A nanobody against a response regulator from Actinomycetes

The most distinctive residue of this site is a leucine near the C terminus, the first of an adjacent pair just where a helix gives way to a short tail. It belongs to our target, a response regulator transcription factor from Actinomycetes, or possibly one domain of it. Every structure and binding outcome here is a computer prediction, not a measurement.

The target sequence is: ATPAGNRARELARLAGQRSPGSTTGGQVELTAREREVARLAAQGLRTRDIAGRLRVSPRTVDTHLAHIYGKLGVSSRVELVRLLSVAP

The starting nanobody, our first baseline, is: EVQLVESGGGLVQPGGSLRLSCAASGRTFSNSFMAWFRQAPGQEREFVAGIILSVGYPLYADSVRGRFTNSRDNSKNTLYLQMNSLRAEDTAVYYCAALKPDPGVDRSRPENYDYWGQGTLVTVSS

Predicted structure:
Amino acid sequence: ATPAGNRARELARLAGQRSPGSTTGGQVELTAREREVARLAAQGLRTRDIAGRLRVSPRTVDTHLAHIYGKLGVSSRVELVRLLSVAP
Amino acid sequence: EVQLVESGGGLVQPGGSLRLSCAASGRTFSNSFMAWFRQAPGQEREFVAGIILSVGYPLYADSVRGRFTNSRDNSKNTLYLQMNSLRAEDTAVYYCAALKPDPGVDRSRPENYDYWGQGTLVTVSS
């Protein structure tokens, strides 16, 4: 078991389970806030630093990250950073 | 099958602006990465900018960051490249390209792209 390493996967799993199973045909874009959180995470900022930058709680950042992971189909911050890069 | 058609190229003075369009048709863009490449005479195609279509997240080559803005039209399968502060070295044929999402693929390499447009010429000259 890797309890410390599983948070991103658990957040992504929960977000995936709660993602709209919408059949509308529209794309599920990141919100402006989610895009900002994703950009900061891709720059290497930790959750606490992102929270401080955006003047929100770390729990709020985690909620944004869970939605981001679900929308992007990734399960870890490493995968997020790789996905948001031009080259791996 | 995806078809890509670029437009909006032309002649512009240094410091000027130009907006390119890439109209996409065919099956599904919700799972695709779309990109602009450019090719100057005698050079390889180089990555300029792209967008992860499922979430609207843009990516840029360092050489254009801050000057070019990649975006898309709501509900339309159209990708735009707004080019500001143009320089002589931006002169090239600009190509729109698309590939399926794969987080392990190098998006800067043209050989990894499945679909290409015909290109639109941008000339920056005094």

Both chains are numbered sequentially, with no antibody numbering scheme. The leucine pair is the target's L83 and L84, which meet the binder's CDR2 residues I52 and Y57, respectively. CDR3 follows the target's tail from S85 to P88, and the binder's framework R72 forms a salt bridge with target E29. All replacements are in the binder.

1. L59I changes a CDR2 leucine that rests against target L84 and V86. The variant is predicted to perform on par with the baseline, which stays. The pose shifts, but isoleucine keeps the same partners, so this hydrophobic patch seems to accept either branching pattern.

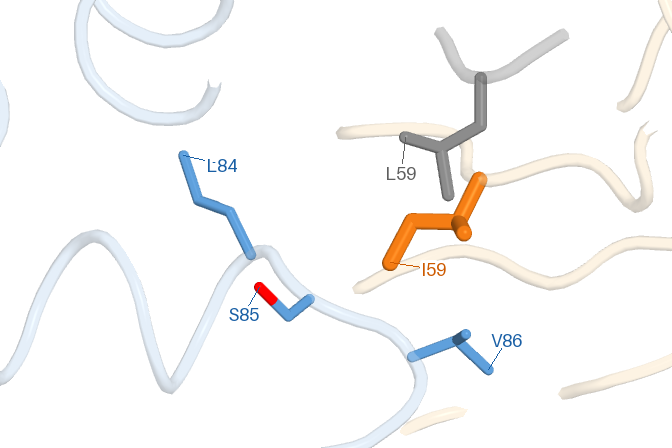
L59I beside target L84, S85 and V86, with the old side chain gray, the new one orange and target residues blue. Here and below, any dashes link polar atoms that lie close in one sampled model; a bond that most other predictions lack is treated as absent in the text.

2. V55E, D106L and R107I come together. In CDR2, V55 touches target L30, K71 and L72 and makes a backbone hydrogen bond with L30. In CDR3, D106 lies against target A87 and P88, while R107 contacts V86 and hydrogen-bonds to the backbone of L83, S85 and V86. Set against the baseline, predicted binding is inferior. No reliable pose emerges; a carboxylate among leucines and the loss of arginine's hydrogen-bond donors are both plausible costs.

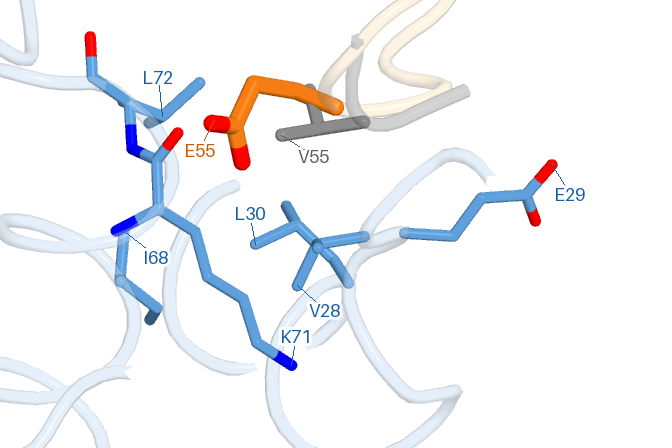
V55E near target L30, K71 and L72, with the variant laid onto the earlier pose.

3. V55Y and R107V alter the valine beside target L30 and L72 and the arginine along the target's tail. The computed call is worse. The model cannot place this variant with confidence. Valine's side chain cannot donate hydrogen bonds as arginine's does, but the tyrosine may contribute too.

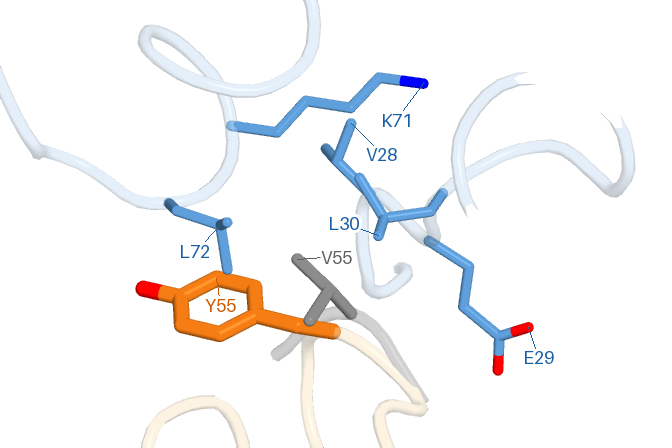
V55Y near target L30, K71 and L72, with the variant superposed on the earlier pose.

4. V55R, Y57V and K100N change that same valine, the tyrosine against target L84, and a CDR3 lysine with no lasting target contact. The predictions suggest they may leave the binder less potent than the baseline. Its placement is uncertain, though a charge near leucines and less coverage of L84 could each hurt.

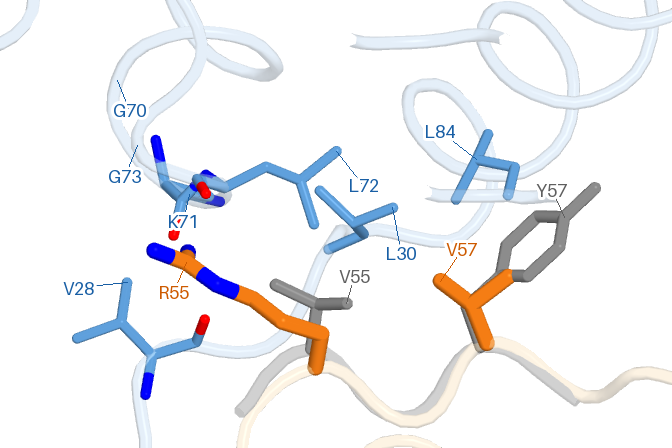
V55R and Y57V with target L30, K71, L72 and L84, the variant overlaid on the earlier pose.

5. K100R, P101Y and D114S replace CDR3 residues that have no persistent contact with the target. As I read the prediction, this is a gain for binding, and all three enter the baseline. The pose shifts and Y101 now leans on target L83, while R100 and S114 still find no regular partner. An aromatic ring covering a leucine is an attractive explanation, but the replacements are not tested separately.

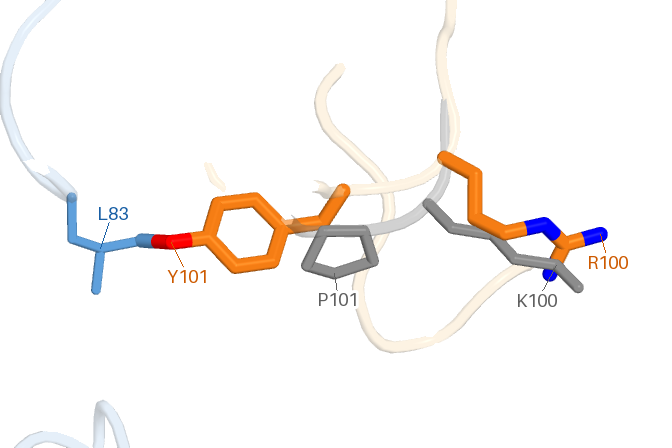
P101Y and K100R, shown with target L83.

6. S30T, V55F and G56Y involve a CDR1 serine with no stable contact, the valine against target L30, K71 and L72, and a glycine whose backbone hydrogen-bonds to target R35. The variant is predicted to perform worse than the baseline. No dependable pose is found. Adjacent rings may crowd CDR2, or the loop may need glycine's backbone freedom.

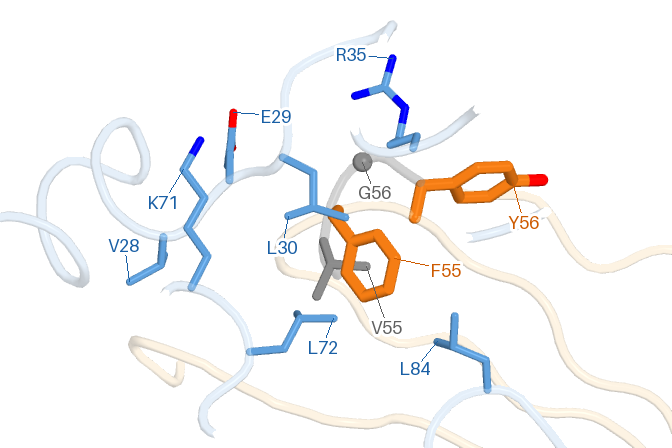
V55F and G56Y with target L30, R35, L72 and L84.

7. G104E replaces a CDR3 glycine that only grazes target P88. Compared with the baseline, modelled binding is inferior. Yet E104 forms a salt bridge with target R82, so the contacts do not explain the result. An exposed ion pair often earns little, perhaps too little here to repay the loss of a flexible glycine.

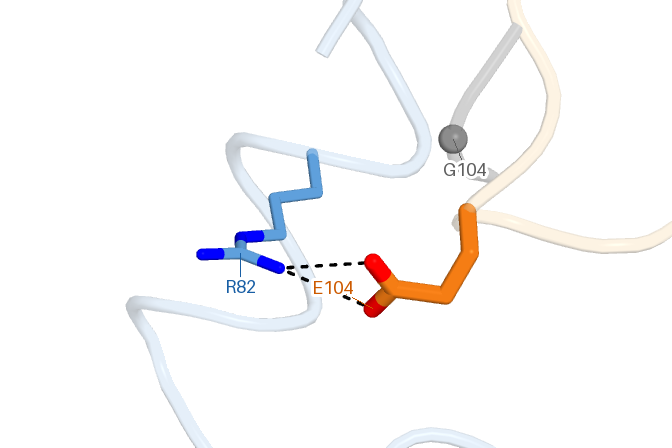
G104E beside target R82.

8. V55W and P103A change the valine against target L30, K71 and L72 and a CDR3 proline that just brushes target R82. The computed call is far better, and both join the baseline. In a shifted pose, W55 reaches target L30, R35, A38, L72, L80 and L84, and A103 meets E79. Binder G56 loses its bond to R35, but binder S54 gains a backbone hydrogen bond with L30 and bonds to the backbone of V28 and K71. The indole probably fills a leucine-lined hollow that valine only skirted, although alanine's share is not separated here.

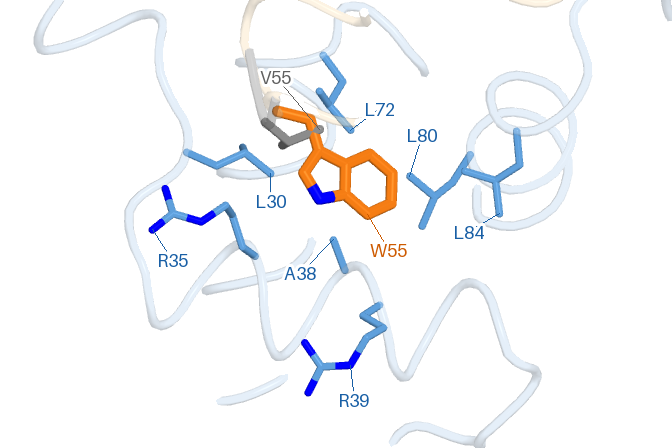
V55W among target L30, R35, A38, L72, L80 and L84, with the old binder laid onto the new pose.

9. N112F changes a CDR3 asparagine with no consistent target contact. In the model, it appears to leave the binder about as potent as the baseline, which is retained. F112 finds no partner either, and a hydrophobic ring presumably adds little when there is no target surface to cover.

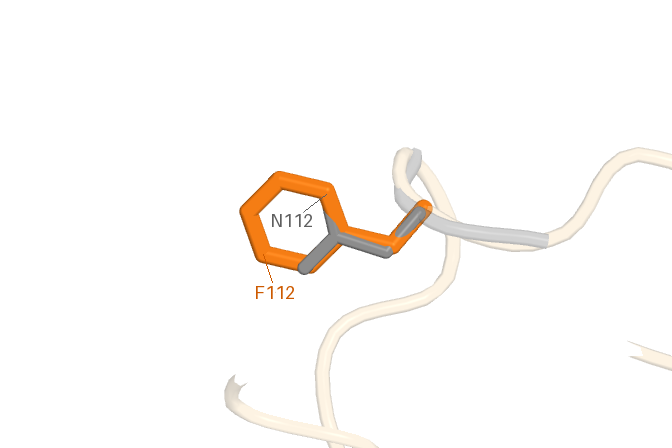
N112F, with no target residue close enough to draw.

10. W55F and R107V replace the tryptophan among the target's leucines and the arginine that bonds to the tail's backbone and touches L83 and V86. To my eye, the prediction is a large loss for binding. The pose cannot be assigned reliably. A smaller ring may underfill the hollow, and valine gives up the side-chain donors, but I cannot apportion the cost.

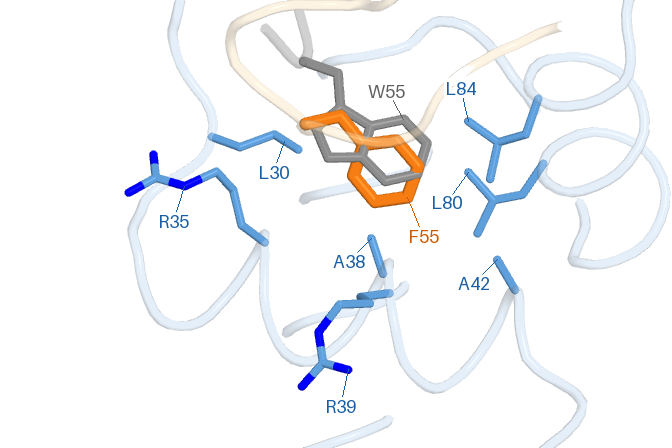
W55F with target L30, R35, A38, L80 and L84.

11. S54F, L59P and D106N alter the serine bonded to the backbone of target V28, L30 and K71, the leucine against L84 and V86, and the aspartate beside A87 and P88. The variant is predicted to perform far worse than the baseline. No trustworthy pose results. Phenylalanine may be too bulky for the serine's niche, and proline could distort the strand leaving CDR2.

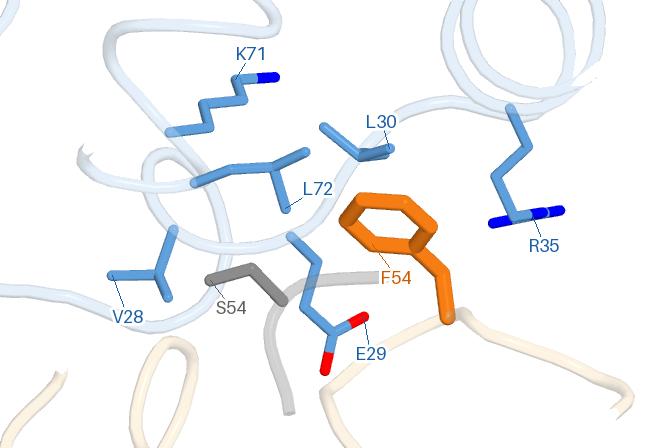
S54F near target V28, L30 and K71, with the variant placed on the earlier pose.

12. I52V shortens the CDR2 isoleucine touching target L83. Its predicted binding is essentially indistinguishable from that of the baseline, which keeps I52. Valine still reaches L83, and binder L59 picks up target S85. The extra methyl group seems dispensable.

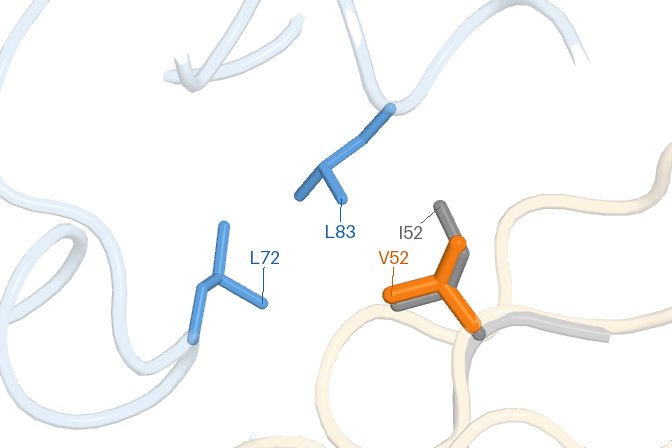
I52V with target L72 and L83.

13. F29Y and N31L are both in CDR1, where F29 contacts target P20 and N31 lightly skims K71, L72 and G73. The computed call is far worse. The pose moves: Y29 meets target A15 and makes a backbone hydrogen bond to Q27, which L31 only grazes. Binder S54 loses its bond to V28, while binder Y101 loses both its L83 contact and a hydrogen bond it had acquired to the backbone of L72. The new peripheral contacts seem to come at the expense of central ones.

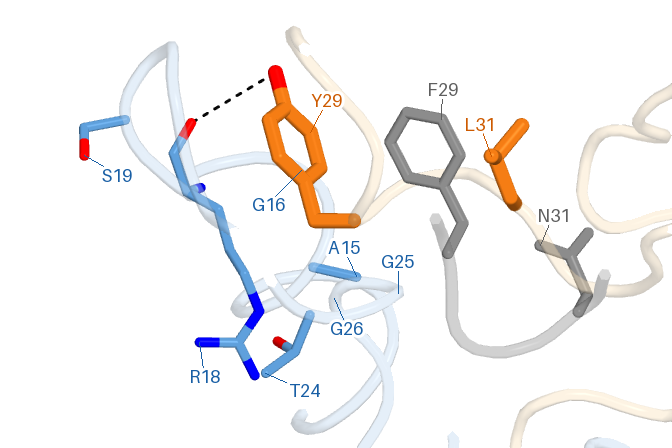
F29Y and N31L with target A15, G16, R18, S19 and T24 to G26.

14. W55V alone restores the starting residue where tryptophan contacts target L30, R35, A38, L72, L80 and L84. The model suggests it may make the binder far less potent than the baseline. The pose shifts, valine returns to L30, K71 and L72, and binder S54 loses its hydrogen bonds to V28, L30 and K71. Since A103 is still present, this isolates the value of tryptophan, which appears both to fill the hollow and to position the neighboring serine.

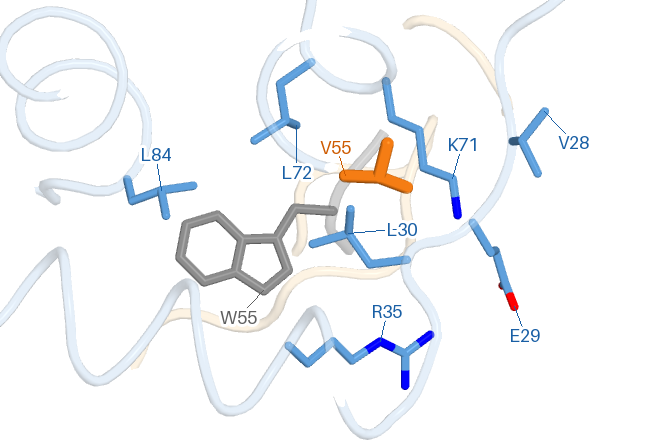
W55V with target L30, R35, K71, L72 and L84.

15. R107K replaces the arginine that touches target L83 and V86 and bonds to the backbone of L83, S85 and V86. I take the prediction as a gain for binding, and K107 enters the baseline. Lysine keeps all those interactions, while binder D106 loses touch with P88, so the contacts do not account for the improvement. A compact ammonium group may simply fit better among the carbonyls at the helix end.

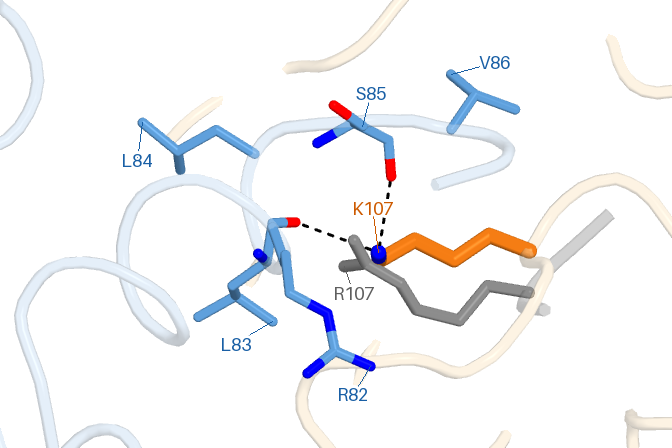
R107K alongside target R82 to V86.

16. S30D and Y101F change a serine in glancing contact with target V28 and K71 and the tyrosine that covers L83 and bonds to the backbone of L72. The variant is predicted to perform worse than the baseline. D30 just brushes target Q27, F101 keeps L83 but loses the hydrogen bond, and binder K107 no longer rests against L83. The missing hydroxyl is a likely cost, though the new charge may matter too.

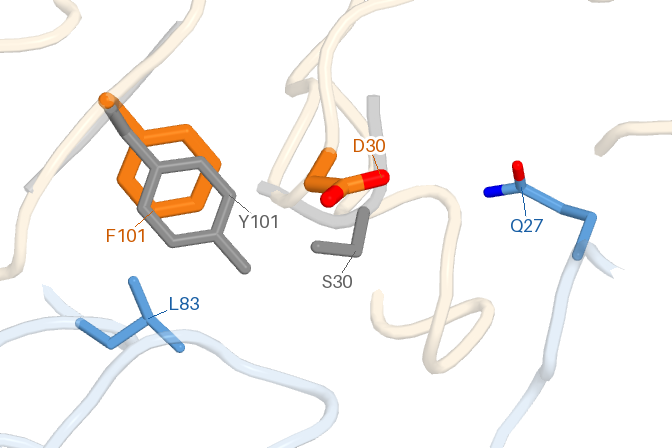
S30D and Y101F with target Q27 and L83, the old binder overlaid on the new pose.

17. S54V and D106M replace the serine now bonded to the backbone of target L30 and K71 and the aspartate against A87. Set against the baseline, predicted binding is markedly inferior. The pose shifts; V54 touches target E29, L30, K71 and L72 and keeps the L30 backbone bond, but loses the bond to K71. M106 meets P88, and binder K107 loses its packing with V86. Added hydrophobic contact may not repay the serine's hydrogen bond, although methionine could share the blame.

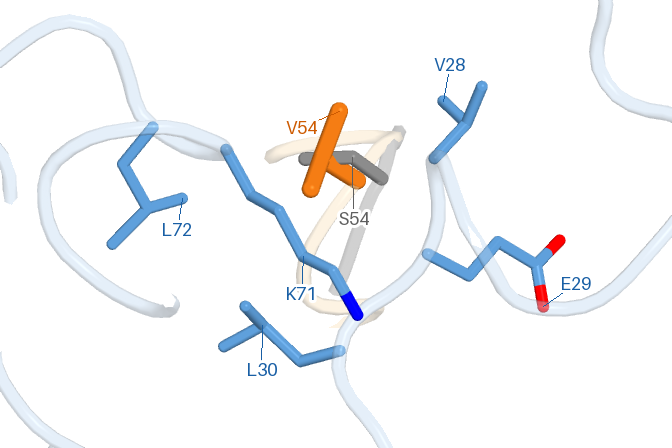
S54V near target E29, L30, K71 and L72, with the old binder superposed on the new pose.

The best design overall comes from trial 15 and carries V55W, K100R, P101Y, P103A, R107K and D114S. It is predicted to bind far better than the start, with a confidently modelled interface.

Its sequence is: EVQLVESGGGLVQPGGSLRLSCAASGRTFSNSFMAWFRQAPGQEREFVAGIILSWGYPLYADSVRGRFTNSRDNSKNTLYLQMNSLRAEDTAVYYCAALRYDAGVDKSRPENYSYWGQGTLVTVSS

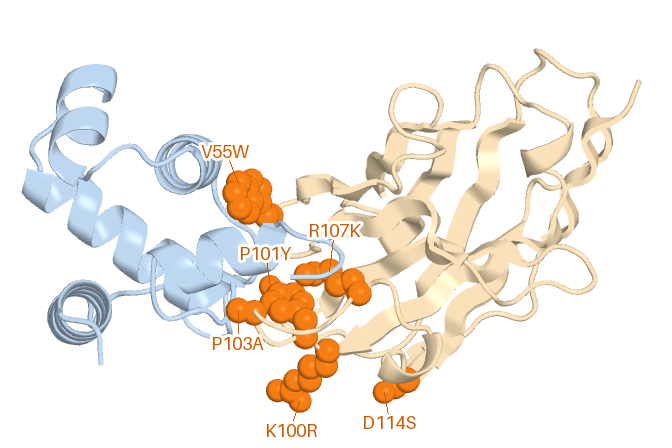
The final complex, target pale blue and binder pale orange, with side chains that differ from the start as orange spheres.

For this target, the predictions most clearly favor tryptophan at binder position 55, in the hollow bordered by target L30, R35, A38, R39, L72 and L84. Beside it they favor serine at 54, bonding to the target's backbone. At 107 they prefer lysine to arginine for engaging the helix end and tail. Tyrosine at 101 seems to suit both target L83 and the backbone of L72. Binder positions 52, 57 and 59 supply hydrophobic cover for target L83, L84 and V86, with conservative aliphatic swaps tolerated at 52 and 59. The framework retains F47 against target V86 and the R72 salt bridge with target E29.

The predictions argue directly against valine at binder position 55 and glutamate at 104. Less certainly, because these came in combinations, they disfavor charged or smaller aromatic residues at 55, hydrophobic ones at 54 and 107, and CDR1 changes that disturb the central contacts.